Interviewer: The target is a DUF2511 domain-containing protein from Chryseobacterium: MSCNSTEHKTLKFTKANYNGKWPFSVSQVEIYCSGYSQIYCKADNGKTYALNGSAKGASHNDPSISKVEEIWLDDPDWEGLKISYGDFITQGLILCENR

The starting binder is a nanobody, numbered sequentially along its chain: QVQLVESGGGLVQAGGSLRLSCAVSGRTSDILAMGWFRQAPGKEREFVATIFVRTNSTLYADSVKGRFTISRDTAKNMVFLQMNSLKIEDTALYYCAVVLPGQEYGGSDDDLELYWGQGTQVTVSS

The two are predicted to dock like this:
């Protein structure tokens, strides 16, 4: 059982195994919940991104948390829109509820 | 209001299979995801699997990956868990769950409502 540096509540999404349009320029992210409802992803580029409003607010002064716009892709089928990463937030919030 | 009824639990020998079903009724049009959780006696409830309504993508806990399959029937608002190669450690009360946007209006990206069934017991014997 994890004791002091627990990340046991992460779930991995990969581009290869995702049915929908993949929203990121990286190919793998690990989703986790921090605090009450802050949703982050750790990408295979070694950086961590805040995904939802709660996480963005909580991390705005934290230089170790990068802006998701750095990896967030435009939707090739709809000019001017980004590819939704809603499933990733949904799964992160599920982790919050089940910790 | 959402109501969930699980079925399909029972006693099975190790190595065997079971299929759990969950019927979902009530306000179902806004469901974001459906899933399964389990709780063994004396343990915390643990995540088993999720299926996302928007994409039909699936995720599994590492402990069940390759053995369990989540699926759904969109027309009937049902979600299923096919459990193969069952092990004694799979013994637990299995809960269906559905996920809707939170009470804060508009489906906030900071909040969800999780609705739970009463659970169906799966007991795996040696």

How does it sit?

Designer: Its CDR2 lies between the target's Leu11, Phe13 and Tyr18 and a helical face carrying Asp87, Thr90 and Gln91. CDR3 and framework residues continue along that face to Asn98, and CDR3 also reaches the target's Asn52 to Ser54. All structures and binding changes here are computed predictions, not observations.

Interviewer: In CDR2, Thr55 touches the target's Gly20 and hydrogen-bonds to its Asp87. Does T55S gain or lose binding?

Designer: Neither; predicted binding is about the same, so we keep the starting design. Serine retains the Asp87 bond, suggesting the hydroxyl matters more than the methyl. The Gly20 contact goes, as does binder Arg54's salt bridge to Asp87.

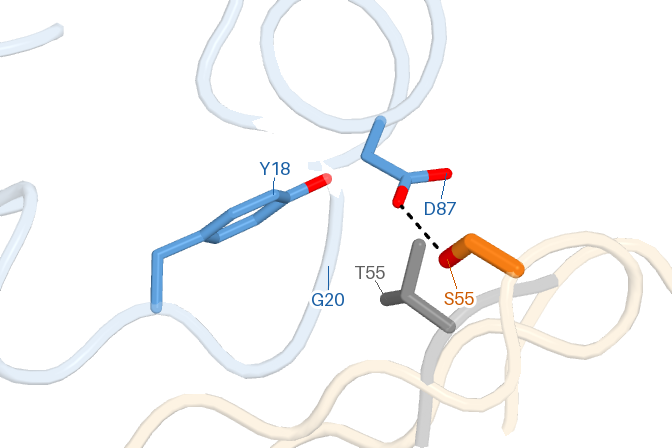
T55S near target Tyr18, Gly20 and Asp87, with the old side chain gray, the new one orange and target residues blue. These views use one predicted model apiece and draw its polar contacts as dashes; the description keeps to bonds found in a majority of the models.

Interviewer: Leu112 in CDR3 rests against target Leu93. Is L112V neutral?

Designer: No, it's predicted to be far better, and becomes the working design. Valine still meets Leu93, and its shorter side chain may let the binder settle differently. Binder Phe52 trades target Phe13 for Tyr18, and Ser57 gains a hydrogen bond to target Asp87, though Arg54's salt bridge and Arg45's backbone bond to target Asn98 disappear.

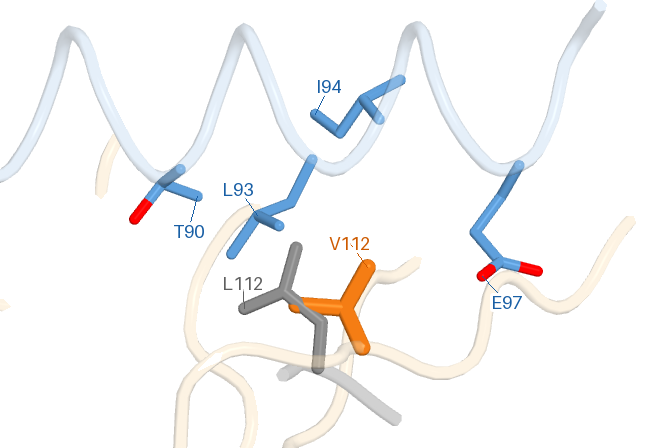
L112V beside target Thr90, Leu93, Ile94 and Glu97.

Interviewer: Ser29 in CDR1 and Glu113 in CDR3 have no steady partners, while Leu114 touches target Ile94 and Glu97. Is S29F+E113D+L114V worth synthesizing for tighter binding?

Designer: Probably not; predicted binding looks unchanged, so it isn't kept. Phe29 and Asp113 find no lasting contacts, and the shorter Val114 keeps only Glu97. Binder Asp111 moves away from the like-charged Glu97, perhaps offsetting lost contacts.

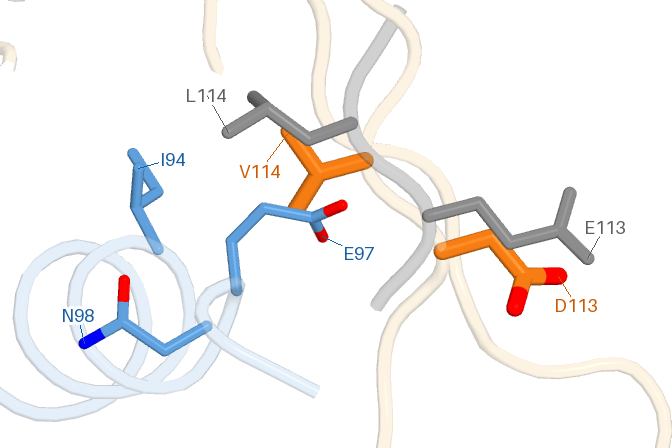
L114V and E113D near target Ile94, Glu97 and Asn98.

Interviewer: Phe52 in CDR2 lies against target Tyr18, Asp87, Thr90 and Gln91. Is binding gained or reduced with F52S?

Designer: Sharply reduced in the prediction, with no reliable binding pose. The ring bridges the target's loop and helix, and a small polar serine probably leaves that space empty.

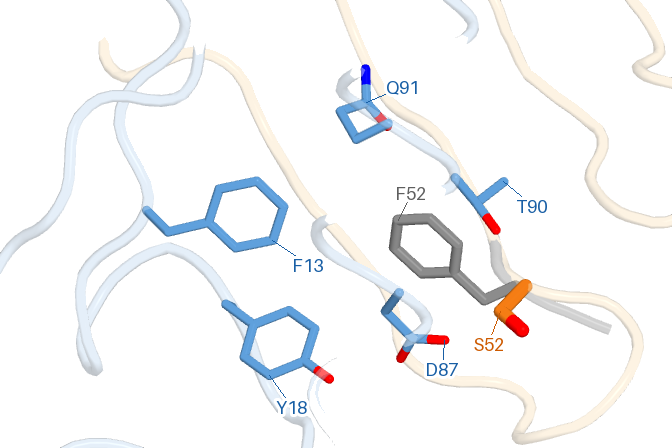
F52S overlaid on the working design's pose, among target Phe13, Tyr18, Asp87, Thr90 and Gln91.

Interviewer: In CDR2, Thr50 hydrogen-bonds to target Gln91 and Thr58 to Asn19; Val112 meets Leu93. Is T50F+T58M+V112Y neutral?

Designer: No, it's computed to be very detrimental, and the placement becomes uncertain. Both threonine hydroxyls go, and the new rings may crowd the helix, but their effects can't be separated.

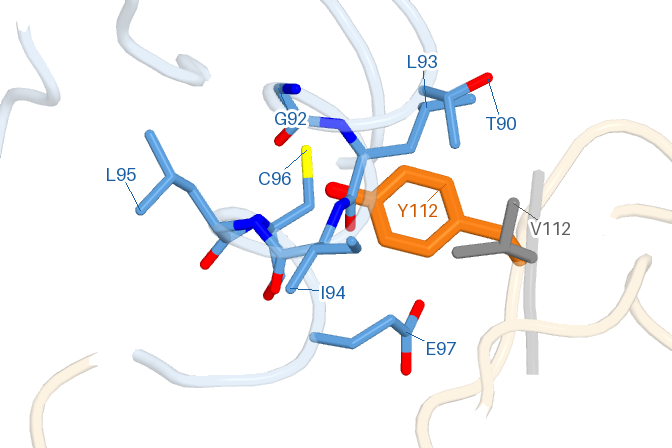
V112Y overlaid on the working design's pose, beside target Thr90, Leu93, Ile94 and Glu97.

Interviewer: Ser57 touches target Tyr18 and bonds to Asp87. Leu59, also in CDR2, nestles among the target's Leu11, Phe13, Asn17, Tyr18 and Gln91, and Leu114 meets Ile94 and Glu97. Is S57E+L59I+L114I worth making?

Designer: No, it's expected to bind far worse, with no dependable pose. Glutamate may repel Asp87, and isoleucine, branching nearer the backbone, may fit either leucine site poorly.

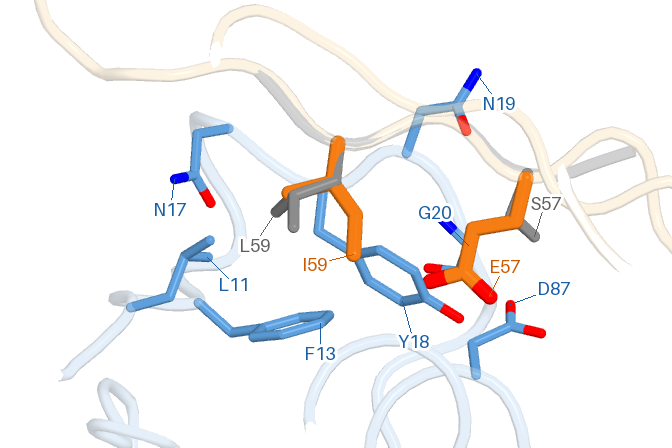
L59I and S57E overlaid on the working design's pose, near target Phe13, Tyr18 and Asp87.

Interviewer: Ser57, Thr58 and Leu59 line the target's Asn17 to Asn19 loop. Does S57Y+T58L+L59Y gain or lose binding?

Designer: It loses heavily in the model, which can't place it reliably. The tyrosines may be too bulky, prying apart the backbone hydrogen bonding between binder residue 58 and target Asn19.

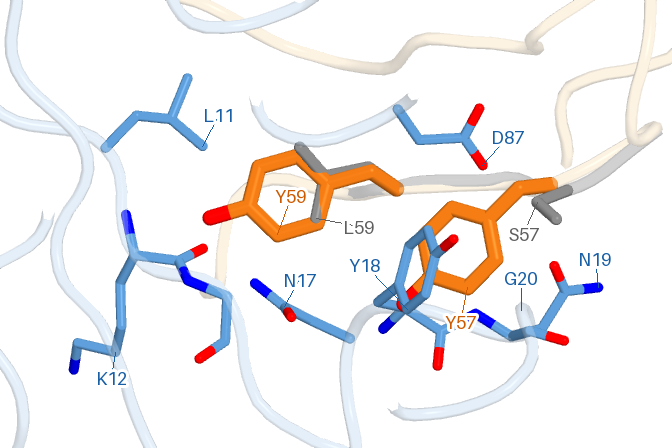
L59Y and S57Y overlaid on the working design's pose, near target Phe13, Tyr18 and Asn19.

Interviewer: Thr50 bonds to target Gln91, Leu59 sits by Leu11 and Phe13, and Val112 touches Leu93. Is T50E+L59I+V112W neutral?

Designer: No, predicted binding is far weaker, without a clear pose. Burying a charge at 50 could be costly, and tryptophan at 112 runs against the earlier benefit of shrinking that side chain.

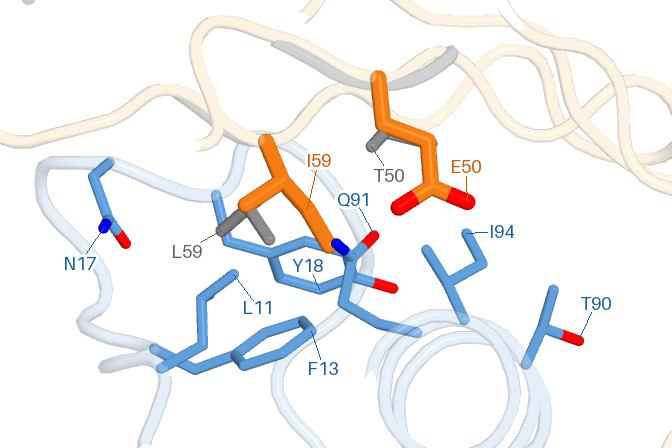
L59I and T50E overlaid on the working design's pose, near target Leu11, Phe13 and Gln91.

Interviewer: Thr50, Phe52 and Leu59 all meet target Gln91. Would you synthesize T50L+F52L+L59E?

Designer: No, it likely binds far worse; no convincing complex emerges. It removes a hydroxyl and a ring while putting charge against a largely hydrophobic patch. Any of those could be responsible.

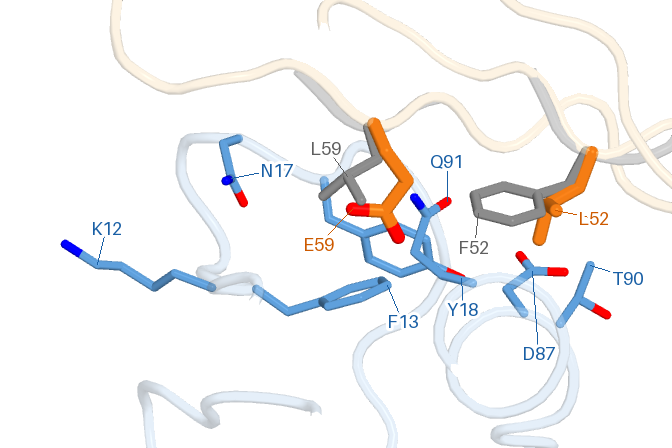
L59E and F52L overlaid on the working design's pose, near target Phe13, Tyr18 and Gln91.

Interviewer: Thr55 bonds to target Asp87, Val112 touches Leu93, and Leu114 touches Ile94 and Glu97. Is binding gained or reduced with T55I+V112I+L114Y?

Designer: Greatly reduced, by prediction, and the pose is unresolved. Unlike serine, isoleucine at 55 has no hydroxyl to offer Asp87. Extra bulk in CDR3 may also hurt.

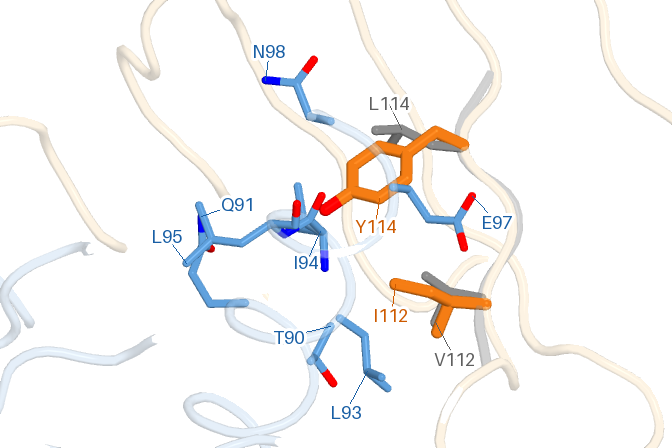
L114Y and V112I overlaid on the working design's pose, beside target Leu93, Ile94 and Glu97.

Interviewer: Phe52, Ser57 and Leu59 all touch target Tyr18. Is F52E+S57T+L59M neutral?

Designer: No, it's modelled as much worse, with no trustworthy placement. Swapping a ring for a negative charge beside target Asp87 is the likeliest problem, though the milder substitutions may contribute.

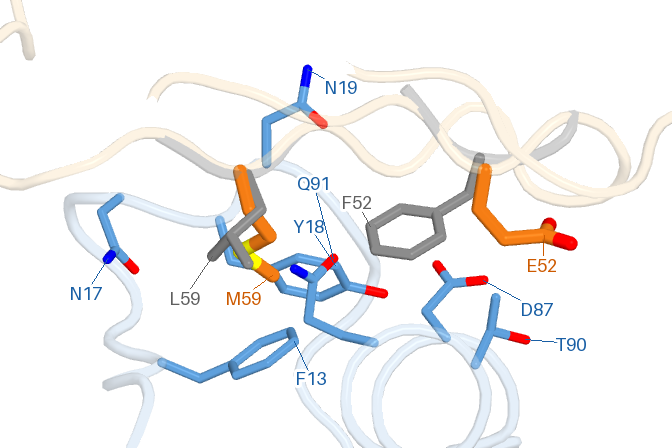
L59M and F52E overlaid on the working design's pose, near target Phe13, Tyr18 and Asp87.

Interviewer: In CDR3, Asp110 bonds to target Ser37 and Ser54, and Asp111 sits near the like-charged Glu97. Phe52 spans target Tyr18 and the helix. Is F52E+D110S+D111G worth making?

Designer: No, expect far weaker binding; the model settles on no pose. Removing Asp111 might ease repulsion, but any benefit could be swamped by losing Phe52's ring or Asp110's carboxylate.

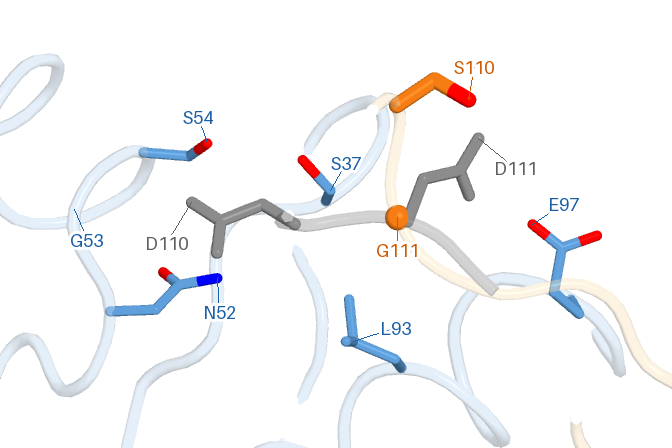
D110S and D111G overlaid on the working design's pose, near target Ser37, Ser54 and Glu97.

Interviewer: Thr55 bonds to target Asp87, while CDR3's Asp109 and Glu113 have no steady partners in the working design. Does T55S+D109P+E113R gain or lose binding?

Designer: It gains in the prediction, and becomes the working design. Ser55 keeps the Asp87 bond, while Pro109 only grazes target Leu93 and Arg113 brushes Glu97. Binder Asp111 no longer crowds Glu97, although Ser57's bond to Asp87 and Asp110's to Ser37 go. A less acidic, stiffer CDR3 may suit this surface. T55S alone was neutral earlier, which points toward the other mutations without singling out either.

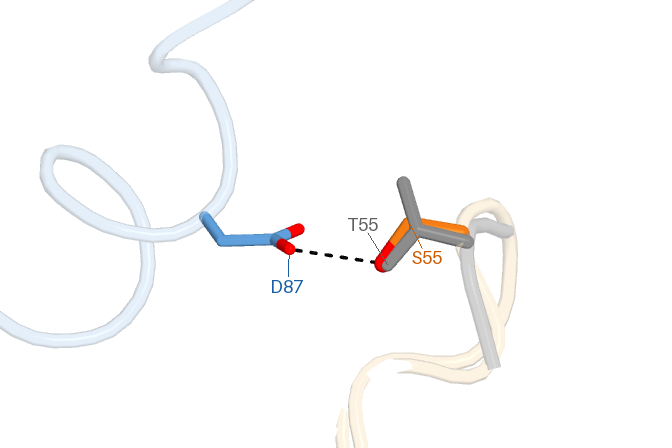
T55S beside target Asp87.

Interviewer: Phe52 and Leu59 flank target Tyr18 and Gln91, and Asp110 now bonds to target Asn52 and Ser54. Is F52Y+L59M+D110L neutral?

Designer: No, it's predicted to be highly detrimental, leaving the pose in doubt. Leucine can't make aspartate's side-chain hydrogen bonds, and tyrosine's extra hydroxyl may not fit at 52.

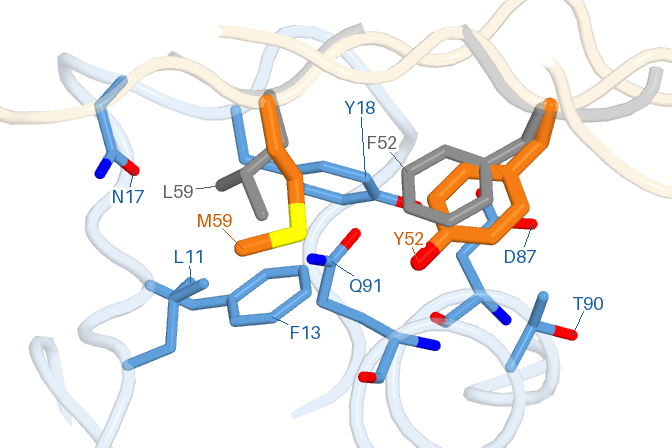
F52Y and L59M overlaid on the working design's pose, near target Phe13, Tyr18 and Gln91.

Interviewer: In CDR3, Val99 touches target Ile94, Gly106 has no steady partner, and Leu114 meets Glu97. Is V99A+G106D+L114I worth synthesizing?

Designer: No, it's expected to bind much more weakly and has no secure placement. Alanine may leave Ile94 poorly covered, and replacing glycine could distort the loop while adding negative charge.

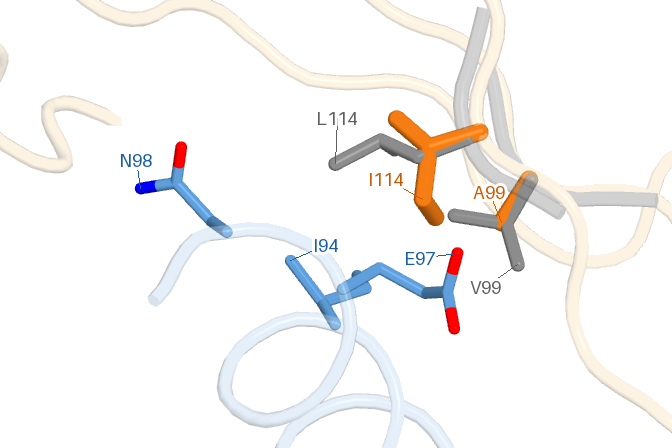
L114I and V99A overlaid on the working design's pose, near target Ile94, Glu97 and Asn98.

Interviewer: Leu32 in CDR1 skims target Thr90, Phe52 lies on Tyr18 and the helix, and Ser57 also touches Tyr18. Is binding gained or reduced with L32Q+F52H+S57M?

Designer: Strongly reduced, the model predicts, and no firm pose results. Histidine is smaller and more polar than phenylalanine, so it may fill the site poorly, though the other mutations could share the blame.

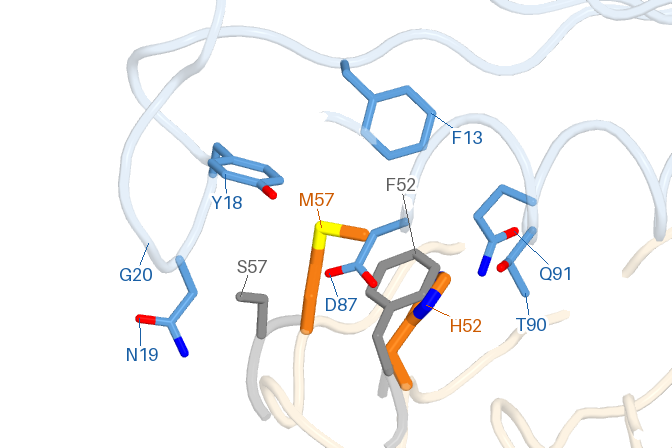
F52H and S57M near target Phe13, Tyr18, Asn19 and Asp87.

Interviewer: Which design comes out best?

Designer: The one carrying T55S+D109P+L112V+E113R, with a confidently modelled interface and far better predicted binding than the start: QVQLVESGGGLVQAGGSLRLSCAVSGRTSDILAMGWFRQAPGKEREFVATIFVRSNSTLYADSVKGRFTISRDTAKNMVFLQMNSLKIEDTALYYCAVVLPGQEYGGSPDDVRLYWGQGTQVTVSS

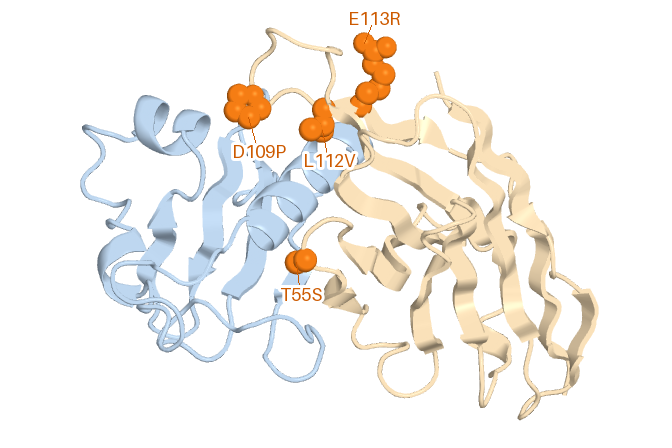
The whole final complex, with the target pale blue, the binder pale orange and side chains that differ from the start as orange spheres.

Interviewer: What does this target want from a binder?

Designer: The predictions favor phenylalanine at binder position 52, against target Tyr18 and the helix, and leucine at 59, beside Leu11 and Phe13. Around them, they favor small hydroxyl residues: Thr50 for target Gln91, Ser55 or Thr55 for Asp87, Ser57 beside Tyr18, and Thr58 for Asn19. In CDR3, they favor compact valine at 112 against target Leu93, valine at 99 against Ile94, Asp110 bonding to Asn52 and Ser54, and possibly less negative charge near Glu97.

They argue against losing Phe52's ring, adding acids or bulk to this CDR2 surface, and placing large aromatics at 112. Only positions 52, 55 and 112 are tested singly, so the other preferences are more tentative.